The target is a peptidase M15B domain-containing protein from Pseudoalteromonas.

Target sequence: MNNIALQALGLDTSHLVEYQNKYVHKEVIKDLDALSKAAKTAGFAFSIASAHRDFQRQAMIWNAKFSGKRPILDKNSAPVDIHHLSDEKIVEAIMLFSALPGTSRHHFGSDLDVYASNCLGAGESLQLEPWEYQSGGPFYEFSCWFDASLSQFGFFRPYDKYRGGVAAEPWHISHLETAYKLEQHVSLNTIQQVISEQDVLGKEAILANLPKLYSQFITNIAKG

Starting binder: NATEEELSKMSLPELIKYKLQQIREERAAKGLTDEQMLLEFMREDGAREAAAGNGDISYADFFR

Here is the predicted structure of the unmutated complex.
Amino acid sequence: MNNIALQALGLDTSHLVEYQNKYVHKEVIKDLDALSKAAKTAGFAFSIASAHRDFQRQAMIWNAKFSGKRPILDKNSAPVDIHHLSDEKIVEAIMLFSALPGTSRHHFGSDLDVYASNCLGAGESLQLEPWEYQSGGPFYEFSCWFDASLSQFGFFRPYDKYRGGVAAEPWHISHLETAYKLEQHVSLNTIQQVISEQDVLGKEAILANLPKLYSQFITNIAKG
Amino acid sequence: NATEEELSKMSLPELIKYKLQQIREERAAKGLTDEQMLLEFMREDGAREAAAGNGDISYADFFR
């Protein structure tokens, strides 16, 4: 049975265990807990905003953004006006920060969006926006600590800087060894099947441009 | 639905098709739009986060 390939696509959850009210890959727990403990020792209340996301959840997020029910944000956190864009341009606008269903690294259970909850002031809420992790933002010191510390615990930032694909996501960390095992199962042919066999909005534009989208967004990550 | 033995004999393309068909059948049975189903997921995530003392809604599911 091809459980690991289904896990990589967000279609199987047998690899997941609960950690801090989220679900993560069982092989990540040891290093994740060590990272959390080290962050606490450094003065940061390590907190997980998002971890595993299955195929169905990602497809719903995608369709809500494509249809205009949820905002698409550009690199400056400003809403994109989709009403004058072609389907191809809407696809590219979404992929700046959001994955095609079946291709999200959150499907692996190795990838997490994280913050330091004690760095928020009274009445402040997490926005999960780049400015929060930049100089002057509440998570800047936490982000600097991550830059110095993540590799000790087997983690890296796959979206550490903009490379013409997914925007820089300072909140997004990935367990290198675990993610590597799963990402090998997200092939161009497999993505083509998944998209063609689902009601994904923009399907025709996605399929017509899939090799470009694959190289520009899906595989275009830091090496670790 | 397929048995565990039947699933073990399927190729990867067959397993993908089977899983996607299960998702379609589940969505059809609910009769909800994608937005309505996302709102249900948000309420479930918010209840889990509130129980943990983190607030009402996980916005990571909508923005990143």
């Amino acid at each position: 049975m091809n459980n690991i390939a289904l896990q990589a696509l967000g279609l199987d959850t047998s690899h997941l265990v609960e950690y801090q009210n989220k679900y993560v890959h069982k092989e990540v727990i040891k290093d994740l807990d060590a990272l959390s403990k080290a962050a606490k020792t450094a003065g940061f209340a390590f907190s997980i905003a998002s971890a595993h996301r299955d195929f169905q959840r990602q497809a719903m997020i995608w369709n809500a953004k494509f249809s205009g029910k949820r905002p698409i944000l550009d690199k400056n956190s400003a809403p994109v006006d989709i009403h004058h864009l072609s389907d191809e341009k809407i696809v590219e606008a979404i992929m700046l920060f959001s994955a095609l269903p079946g291709t999200s690294r959150h499907h692996f259970g190795s990838d997490l969006d994280v913050y330091a909850s004690n760095c928020l002031g009274a009445g402040e809420s997490l926005q999960l926006e780049p400015w929060e992790y930049q100089s002057g933002g509440p998570f800047y010191e936490f982000s600097c600590w991550f830059d110095a510390s993540l590799s000790q615990f087997g983690f890296f930032r796959p979206y550490d800087k903009y490379r013409g694909g997914v925007a820089a996501e300072p909140w997004h960390i990935s367990h290198l060894e675990t993610a590597y095992k799963l990402e090998q199962h997200v092939s161009l042919n497999t993505i083509q099947q998944v998209i063609s066999e689902q009601d994904v909005l923009g399907k025709e534009a996605i399929l017509a441009n899939l090799p470009k989208l694959y190289s520009q967004f899906i595989t275009n990550i830091a090496k670790g | 639905n397929a048995t565990e033995e039947e699933l073990s004999k399927m190729s990867l393309p067959e397993l993908i098709k089977y899983k996607l068909q299960q998702i379609r059948e589940e969505r059809a049975a609910k009769g909800l739009t994608d937005e309505q189903m996302l709102l249900e997921f948000m309420r479930e995530d918010g209840a889990r986060e509130a129980a943990a003392g983190n607030g009402d809604i996980s916005y990571a599911d909508f923005f990143r």

Every structure and binding outcome here is predicted, not measured.

## Variant 1

Problem: Binder R48 forms a salt bridge with target E18, while R27, M42 and F63 only graze the target. Briefly, what do R27→K, M42→E, R48→A and F63→M do to binding?

Solution: They improve predicted binding, and this variant becomes the parent sequence. The E18 bridge goes, but binder E42 and E35 both pair with target R70, K27 meets target M60, and M63 meets target L73. Two acids around one arginine plausibly help, though no swap is tested alone.

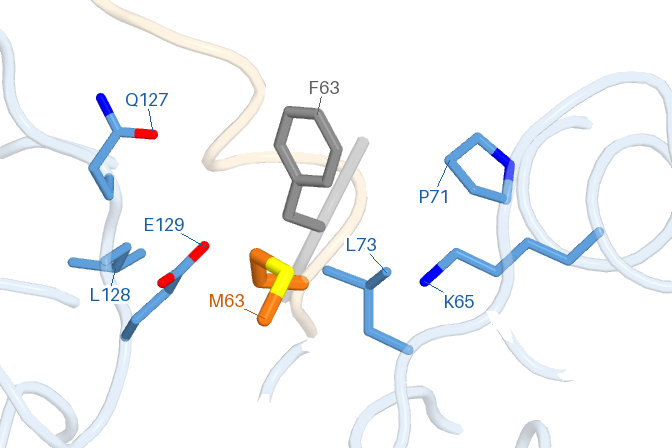
F63→M, with the old side chain gray, the new one orange, and target residues including K65, P71 and L73 blue. Throughout, dashed lines are the polar contacts of just the one model drawn; a bond that most other predictions lack is treated as absent in the text.

## Variant 2

Problem: Binder F41 rests on target R57 and M63 on target L73, while A48 and A52 skim target N21. If we introduce F41→E, A48→R, A52→E and M63→F, should we expect improvement?

Solution: No, expect no meaningful change; the parent sequence stays. Binder E41 pairs with target R57, R48 and E52 reach target N21, and F63 moves to target S50, R57 and I61. Lost contacts with target T190, M60 and Y115 may offset these gains.

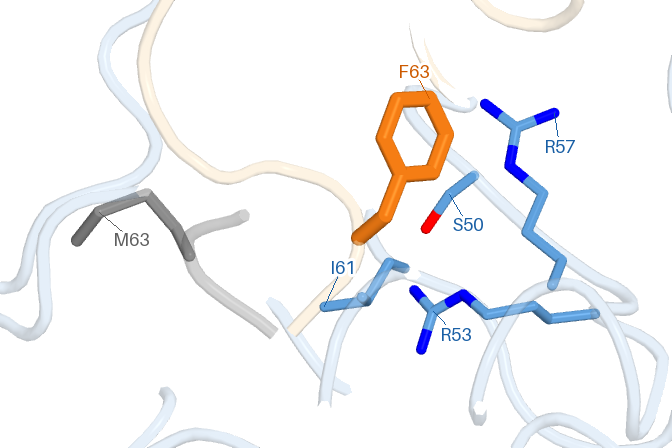
M63→F near target S50, R57 and I61, with the old binder overlaid on the new pose.

## Variant 3

Problem: Binder E49 bonds with target K22 and Y115, while F41, A52 and M63 lie by target R57, N21 and L73. Is the interaction likely to be reinforced by F41→E, E49→A, A52→E and M63→R?

Solution: No, it is predicted to stay much as it is, and the swaps are dropped. Binder position 49 loses its contacts, but E41 and R63 form salt bridges with target R57 and E129, which may compensate.

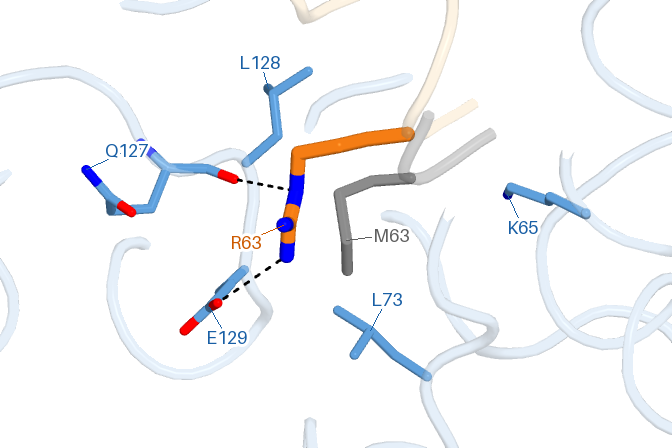
M63→R near target L73, Q127 and E129.

## Variant 4

Problem: Binder K27 touches target M60, E35 and D61 pair with target R70 and R57, and F62 lies against target K65 and R70. Would K27→E, E35→Q, D61→N and F62→Y be a step backward?

Solution: Yes, predicted binding worsens. Binder E27 turns to target Q56, and Y62 to target P71 and L73. The neutral amides at 35 and 61 give up both salt bridges, a possible cost that a new bridge from binder E44 to target R57 may not repay.

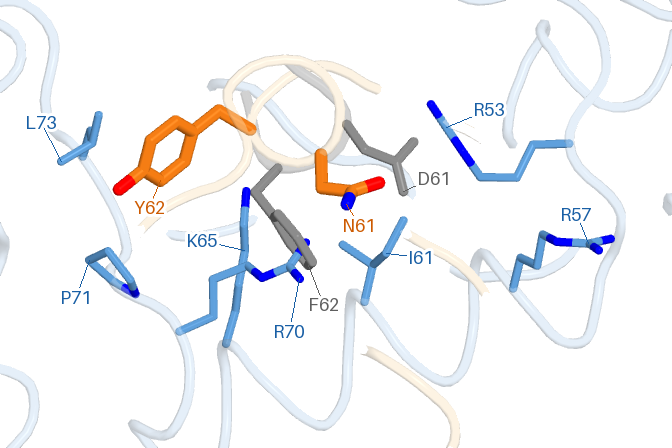
F62→Y and D61→N near target R57, K65, R70 and L73.

## Variant 5

Problem: Binder I16 contacts target L9, T190 and Q193, while M37, E42 and M63 meet target M60, R70 and L73. Which direction does affinity move with I16→L, M37→L, E42→D and M63→W?

Solution: Downward, in the prediction. Binder L16 trades target T190 for V194, L37 keeps target M60, D42 bridges target R57 and R70, and W63 settles against target R53, R57 and I61. Accommodating the new shapes may cost the contacts lost elsewhere, with target L11, M60 and Y115.

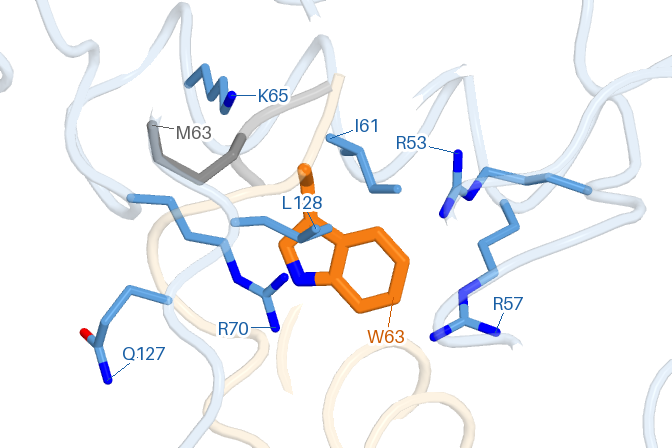
M63→W near target R53, R57, I61 and K65.

## Variant 6

Problem: Binder K27 and L38 lean on target M60, and E42 pairs with target R70. Do K27→H, L38→Y and E42→W leave binding better or worse than in the parent sequence?

Solution: Far worse, as modelled. The binder shifts, H27 turns to target Q56, Y38 keeps only glancing contact, and W42 finds no stable partner. Target R70 loses its bridges to both binder acids, 35 and 42. Bulky aromatics probably fit poorly where leucine and glutamate match the surface.

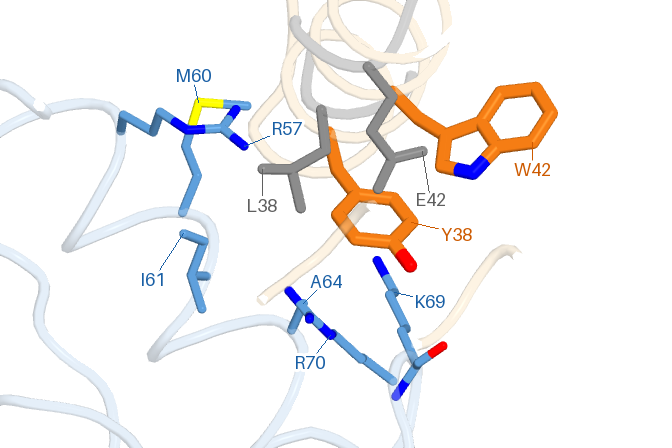
L38→Y and E42→W near target M60, I61 and R70.

## Variant 7

Problem: Binder K19 lies along target L6 and L11, and M37 on target M60; D34 and A51 hardly reach the target. In short, how do K19→R, D34→E, M37→Q and A51→D affect binding?

Solution: They impair computed binding. Binder R19 hydrogen-bonds to the backbone of target L11 but leaves L6, while Q37 and K27 draw back from target M60. Poorer cover of these nonpolar side chains is a plausible cause.

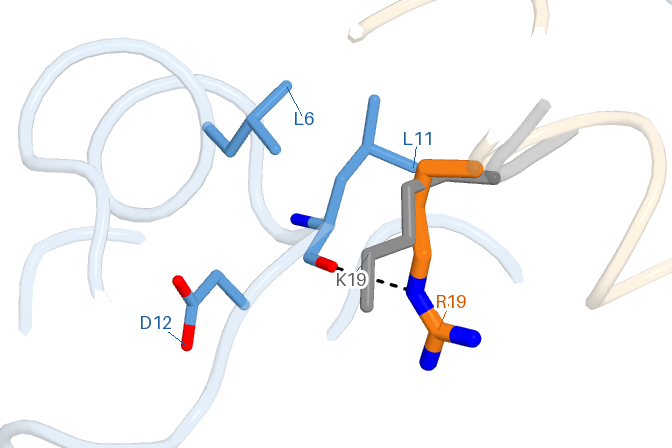
K19→R near target L6, L11 and D12.

## Variant 8

Problem: Binder L12, L38 and F41 sit against target A5, M60 and R57, and E49 bonds with target K22 and Y115. Should we expect improvement from L12→A, L38→G, F41→L and E49→D?

Solution: No, expect a steep decline. The binder repositions, with A12 and G38 scarcely in contact, although L41 keeps target R57 and D49 keeps target K22. Smaller side chains likely leave gaps, and glycine may also loosen its helix.

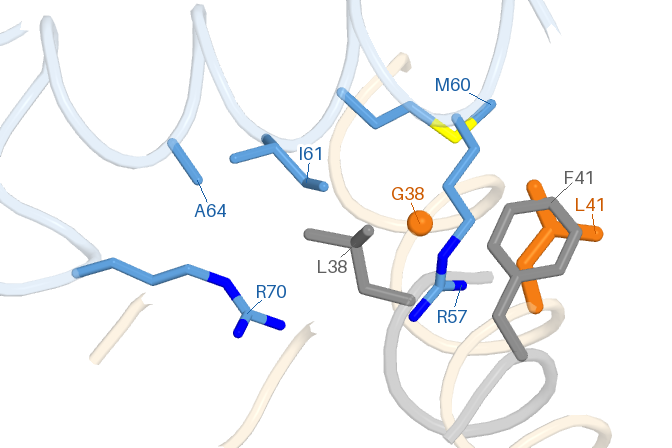
L38→G and F41→L near target R57, M60 and I61.

## Variant 9

Problem: Binder D61 pairs with target R57, while L39 and A52 brush target R70 and N21. Are L39→E, A52→E and D61→S likely to reinforce the interaction?

Solution: No, the prediction is about level, so the parent sequence stands. Binder S61 lacks the salt bridge and E39 has no lasting partner, but E52 hydrogen-bonds to target N21 and S58 to the backbone of target L126. The D61 bridge thus appears replaceable.

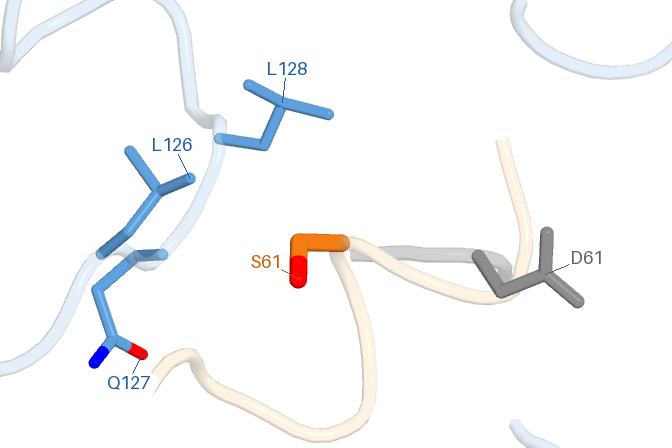
D61→S near target L126, Q127 and L128, with the old binder overlaid on the new pose.

## Variant 10

Problem: Binder L20 nestles among target L11, F55, V194 and E197, and L39 skims target R70. Binder F62 holds target K65 and R70, while R64 bonds with target F97, S98 and D113. Would L20→F, L39→Y, F62→M and R64→P set the binder back?

Solution: Yes, modelled binding worsens. The pose changes, and although F20 stays in much the same patch, Y39, M62 and P64 make no persistent contact. Releasing the binder's tail probably hurts, since proline offers neither a charged side chain nor a backbone NH.

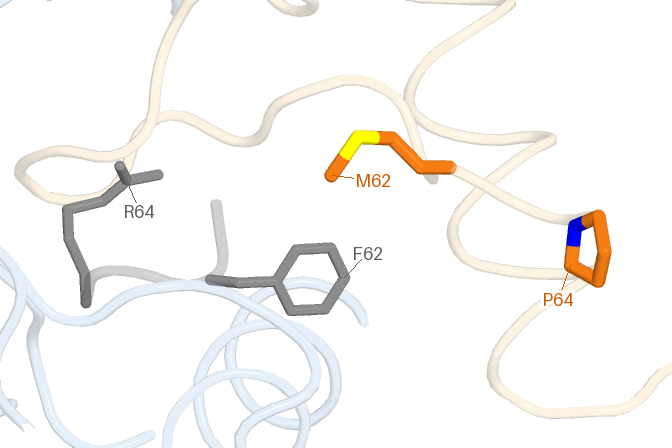
R64→P and F62→M, with the old binder overlaid on the new pose and no target residue near enough to draw.

## Variant 11

Problem: Binder M37, F41 and M63 touch target M60, R57 and L73, and E49 bonds with target K22 and Y115. Which way does affinity move with M37→L, F41→M, E49→A and M63→K?

Solution: Nowhere much, by prediction, and the parent sequence is kept. Binder L37, M41 and K63 retain the old partners, suggesting that other carbon-rich side chains can serve there. As in variant 3, the bonds of E49 vanish without an evident net cost.

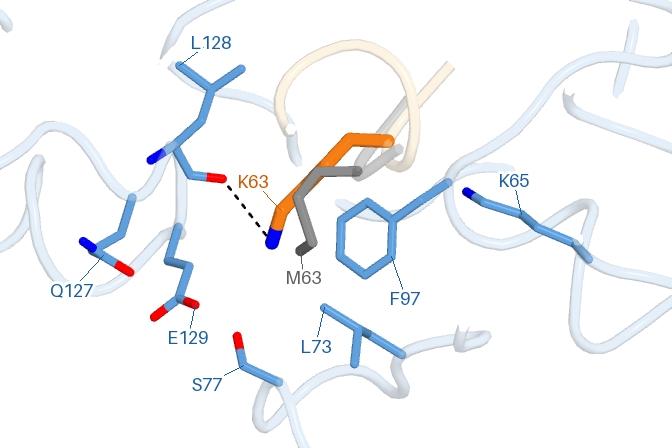
M63→K near target K65, L73 and E129.

## Variant 12

Problem: Binder L15 touches target M1 and L6, E35 pairs with target R70, and R64 engages target F97, S98, D113 and L128. Is binding better or worse after L15→F, E35→D and R64→S?

Solution: It is predicted to be worse. Binder F15 keeps target L6 and D35 keeps the salt bridge, but S64 makes only a hydrogen bond to target E169. Losing arginine's reach and charge is a likely reason, though the other swaps may contribute.

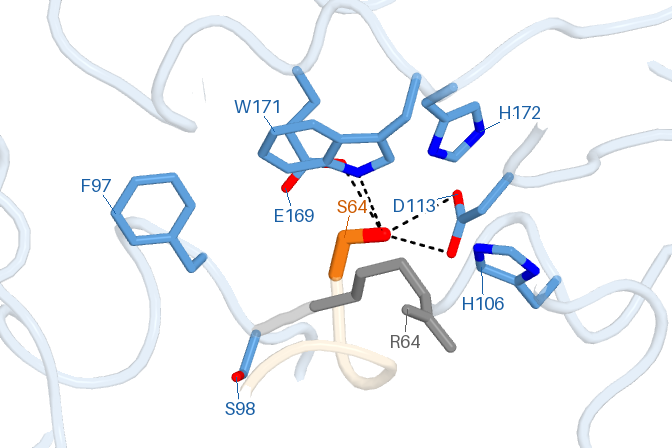
R64→S near target F97, S98, D113 and E169.

## Variant 13

Problem: Binder R24 hydrogen-bonds to target E197 and Q198, F62 rests on target K65 and R70, and E4 has no regular partner. Briefly, what do E4→P, R24→K and F62→I do to binding?

Solution: They improve computed binding, giving a new parent sequence. Binder P4 and K24 make no steady contact, but I62 lies against target L126, Q127 and L128, and Y59 hydrogen-bonds to the backbone of target A49. A compact, branched hydrophobe may seat the tail better on this target loop, though its effect is not isolated.

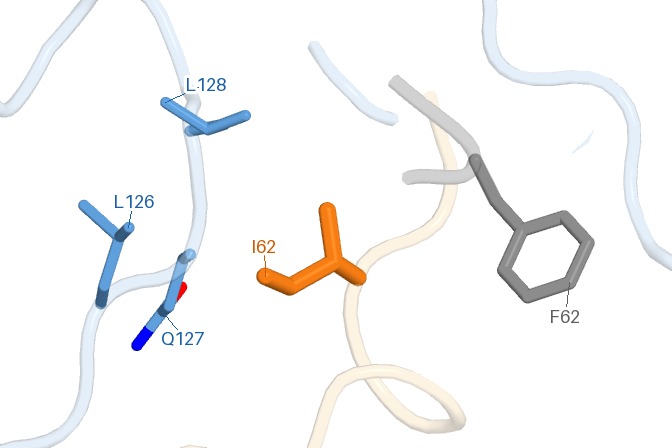
F62→I near target L126, Q127 and L128, with the old binder overlaid on the new pose.

## Variant 14

Problem: Binder F41 leans on target R57, D56 grazes target S125, and D61 now has no firm contact. If we introduce F41→M, D56→A and D61→V, should the binder improve?

Solution: No, expect a decline. Binder M41 touches target R57 and M60, and V61 reaches target L126 through L128. However, binder L38 leaves target I61 and R70, and Y59 loses its hydrogen bond, so the tail's new contacts may come at the expense of more useful ones.

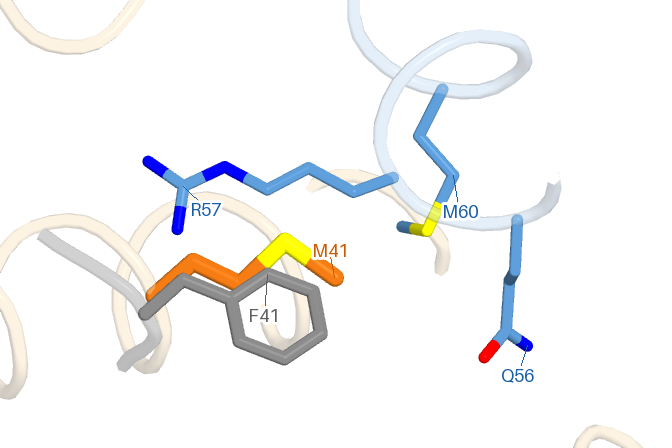
F41→M near target Q56, R57 and M60.

## Variant 15

Problem: Binder K24 is unengaged, D45 pairs with target R57, I62 covers target L126 through L128, and R64 meets target F97 and L128. Is the interaction likely to be strengthened by K24→L, D45→E, I62→M and R64→A?

Solution: No, it is predicted to be undermined. Binder L24 gains target Q198 and D199, and E45 keeps the bridge. Yet M62 touches only target L128, and A64 bonds only through its backbone, so a thinner grip by the tail may be responsible.

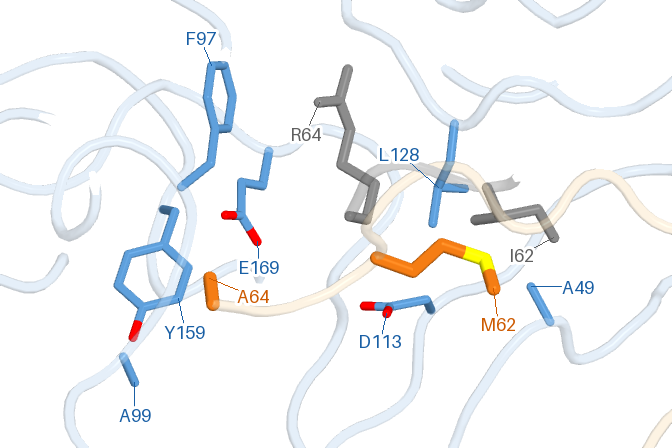
R64→A and I62→M near target F97 and L128, with the old binder overlaid on the new pose.

## Variant 16

Problem: Binder L12 touches target N2 and A5, D34 meets target M60, E49 bonds with target K22 and Y115, and I62 covers target L126 through L128. Would L12→M, D34→M, E49→L and I62→Y be a step backward?

Solution: Yes, predicted binding worsens greatly. Both methionines find contacts, but binder L49 cannot make the polar bonds, and Y62 leaves the loop to merely brush target K65. Since variants lacking E49 can hold level, tyrosine's bulk at 62 is a reasonable suspect.

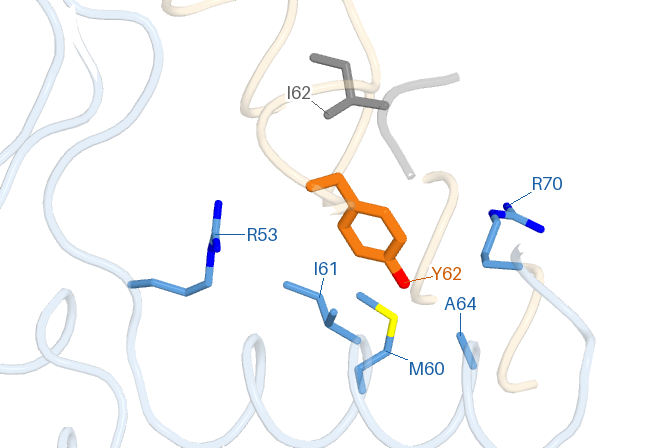
I62→Y near target M60, I61 and R70, with the old binder overlaid on the new pose.

## Variant 17

Problem: Binder D45 pairs with target R57, N54 hydrogen-bonds to target S117, and M63 skims target K65. Do D45→Y, N54→Q and M63→Y leave binding better or worse?

Solution: Worse, as computed. Binder Y45 hydrogen-bonds to the backbone of target A49, Q54 switches to target Y115, and Y63 lies against target I61 and R70. These gains may not replace the lost salt bridge and binder Y59's hold on target A49.

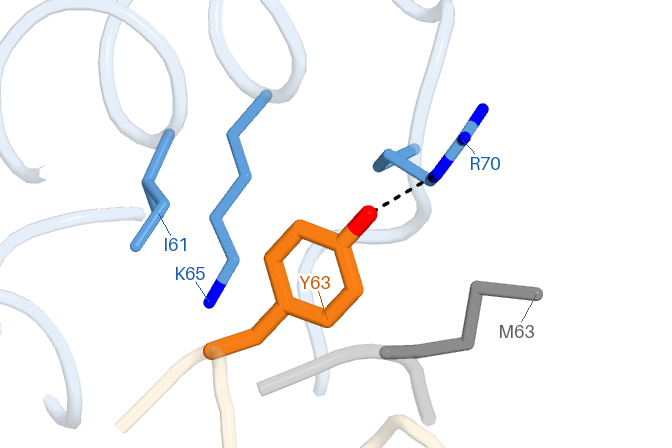
M63→Y near target I61, K65 and R70, with the old binder overlaid on the new pose.

## What the target favors

The best design is variant 13, predicted to bind far better than the start. It carries E4→P, R24→K, R27→K, M42→E, R48→A, F62→I and F63→M.

Final sequence: NATPEELSKMSLPELIKYKLQQIKEEKAAKGLTDEQMLLEFEREDGAAEAAAGNGDISYADIMR

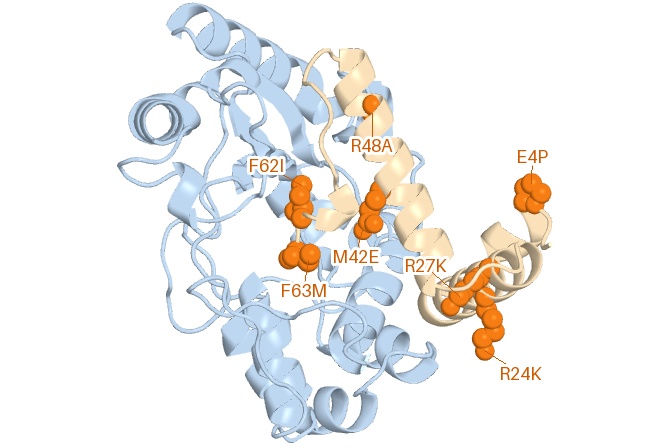
The final complex, with the target pale blue, the binder pale orange, and side chains that differ from the start as orange spheres.

Because swaps always come in groups, preferences at single positions are inferences. On the binder's second helix, the predictions favor aliphatic L12, L15, I16 and L20, plus the long stem of K19, against target A5, L6, L9, L11, F55 and V194. On the third, they favor nonpolar M37 and L38 over target M60, acids at 35 and 42 for target R70, and an acid at 45 for target R57. In the tail, they favor Y59 on target A49, branched I62 on target L126 through L128, and R64 by target F97.

Binder positions 41, 49, 52 and 63 appear more forgiving. The predictions disfavor combinations that put glycine or tyrosine at 38, an aromatic in place of the acid at 42 or 45, tyrosine or methionine at 62, or a small residue at 64.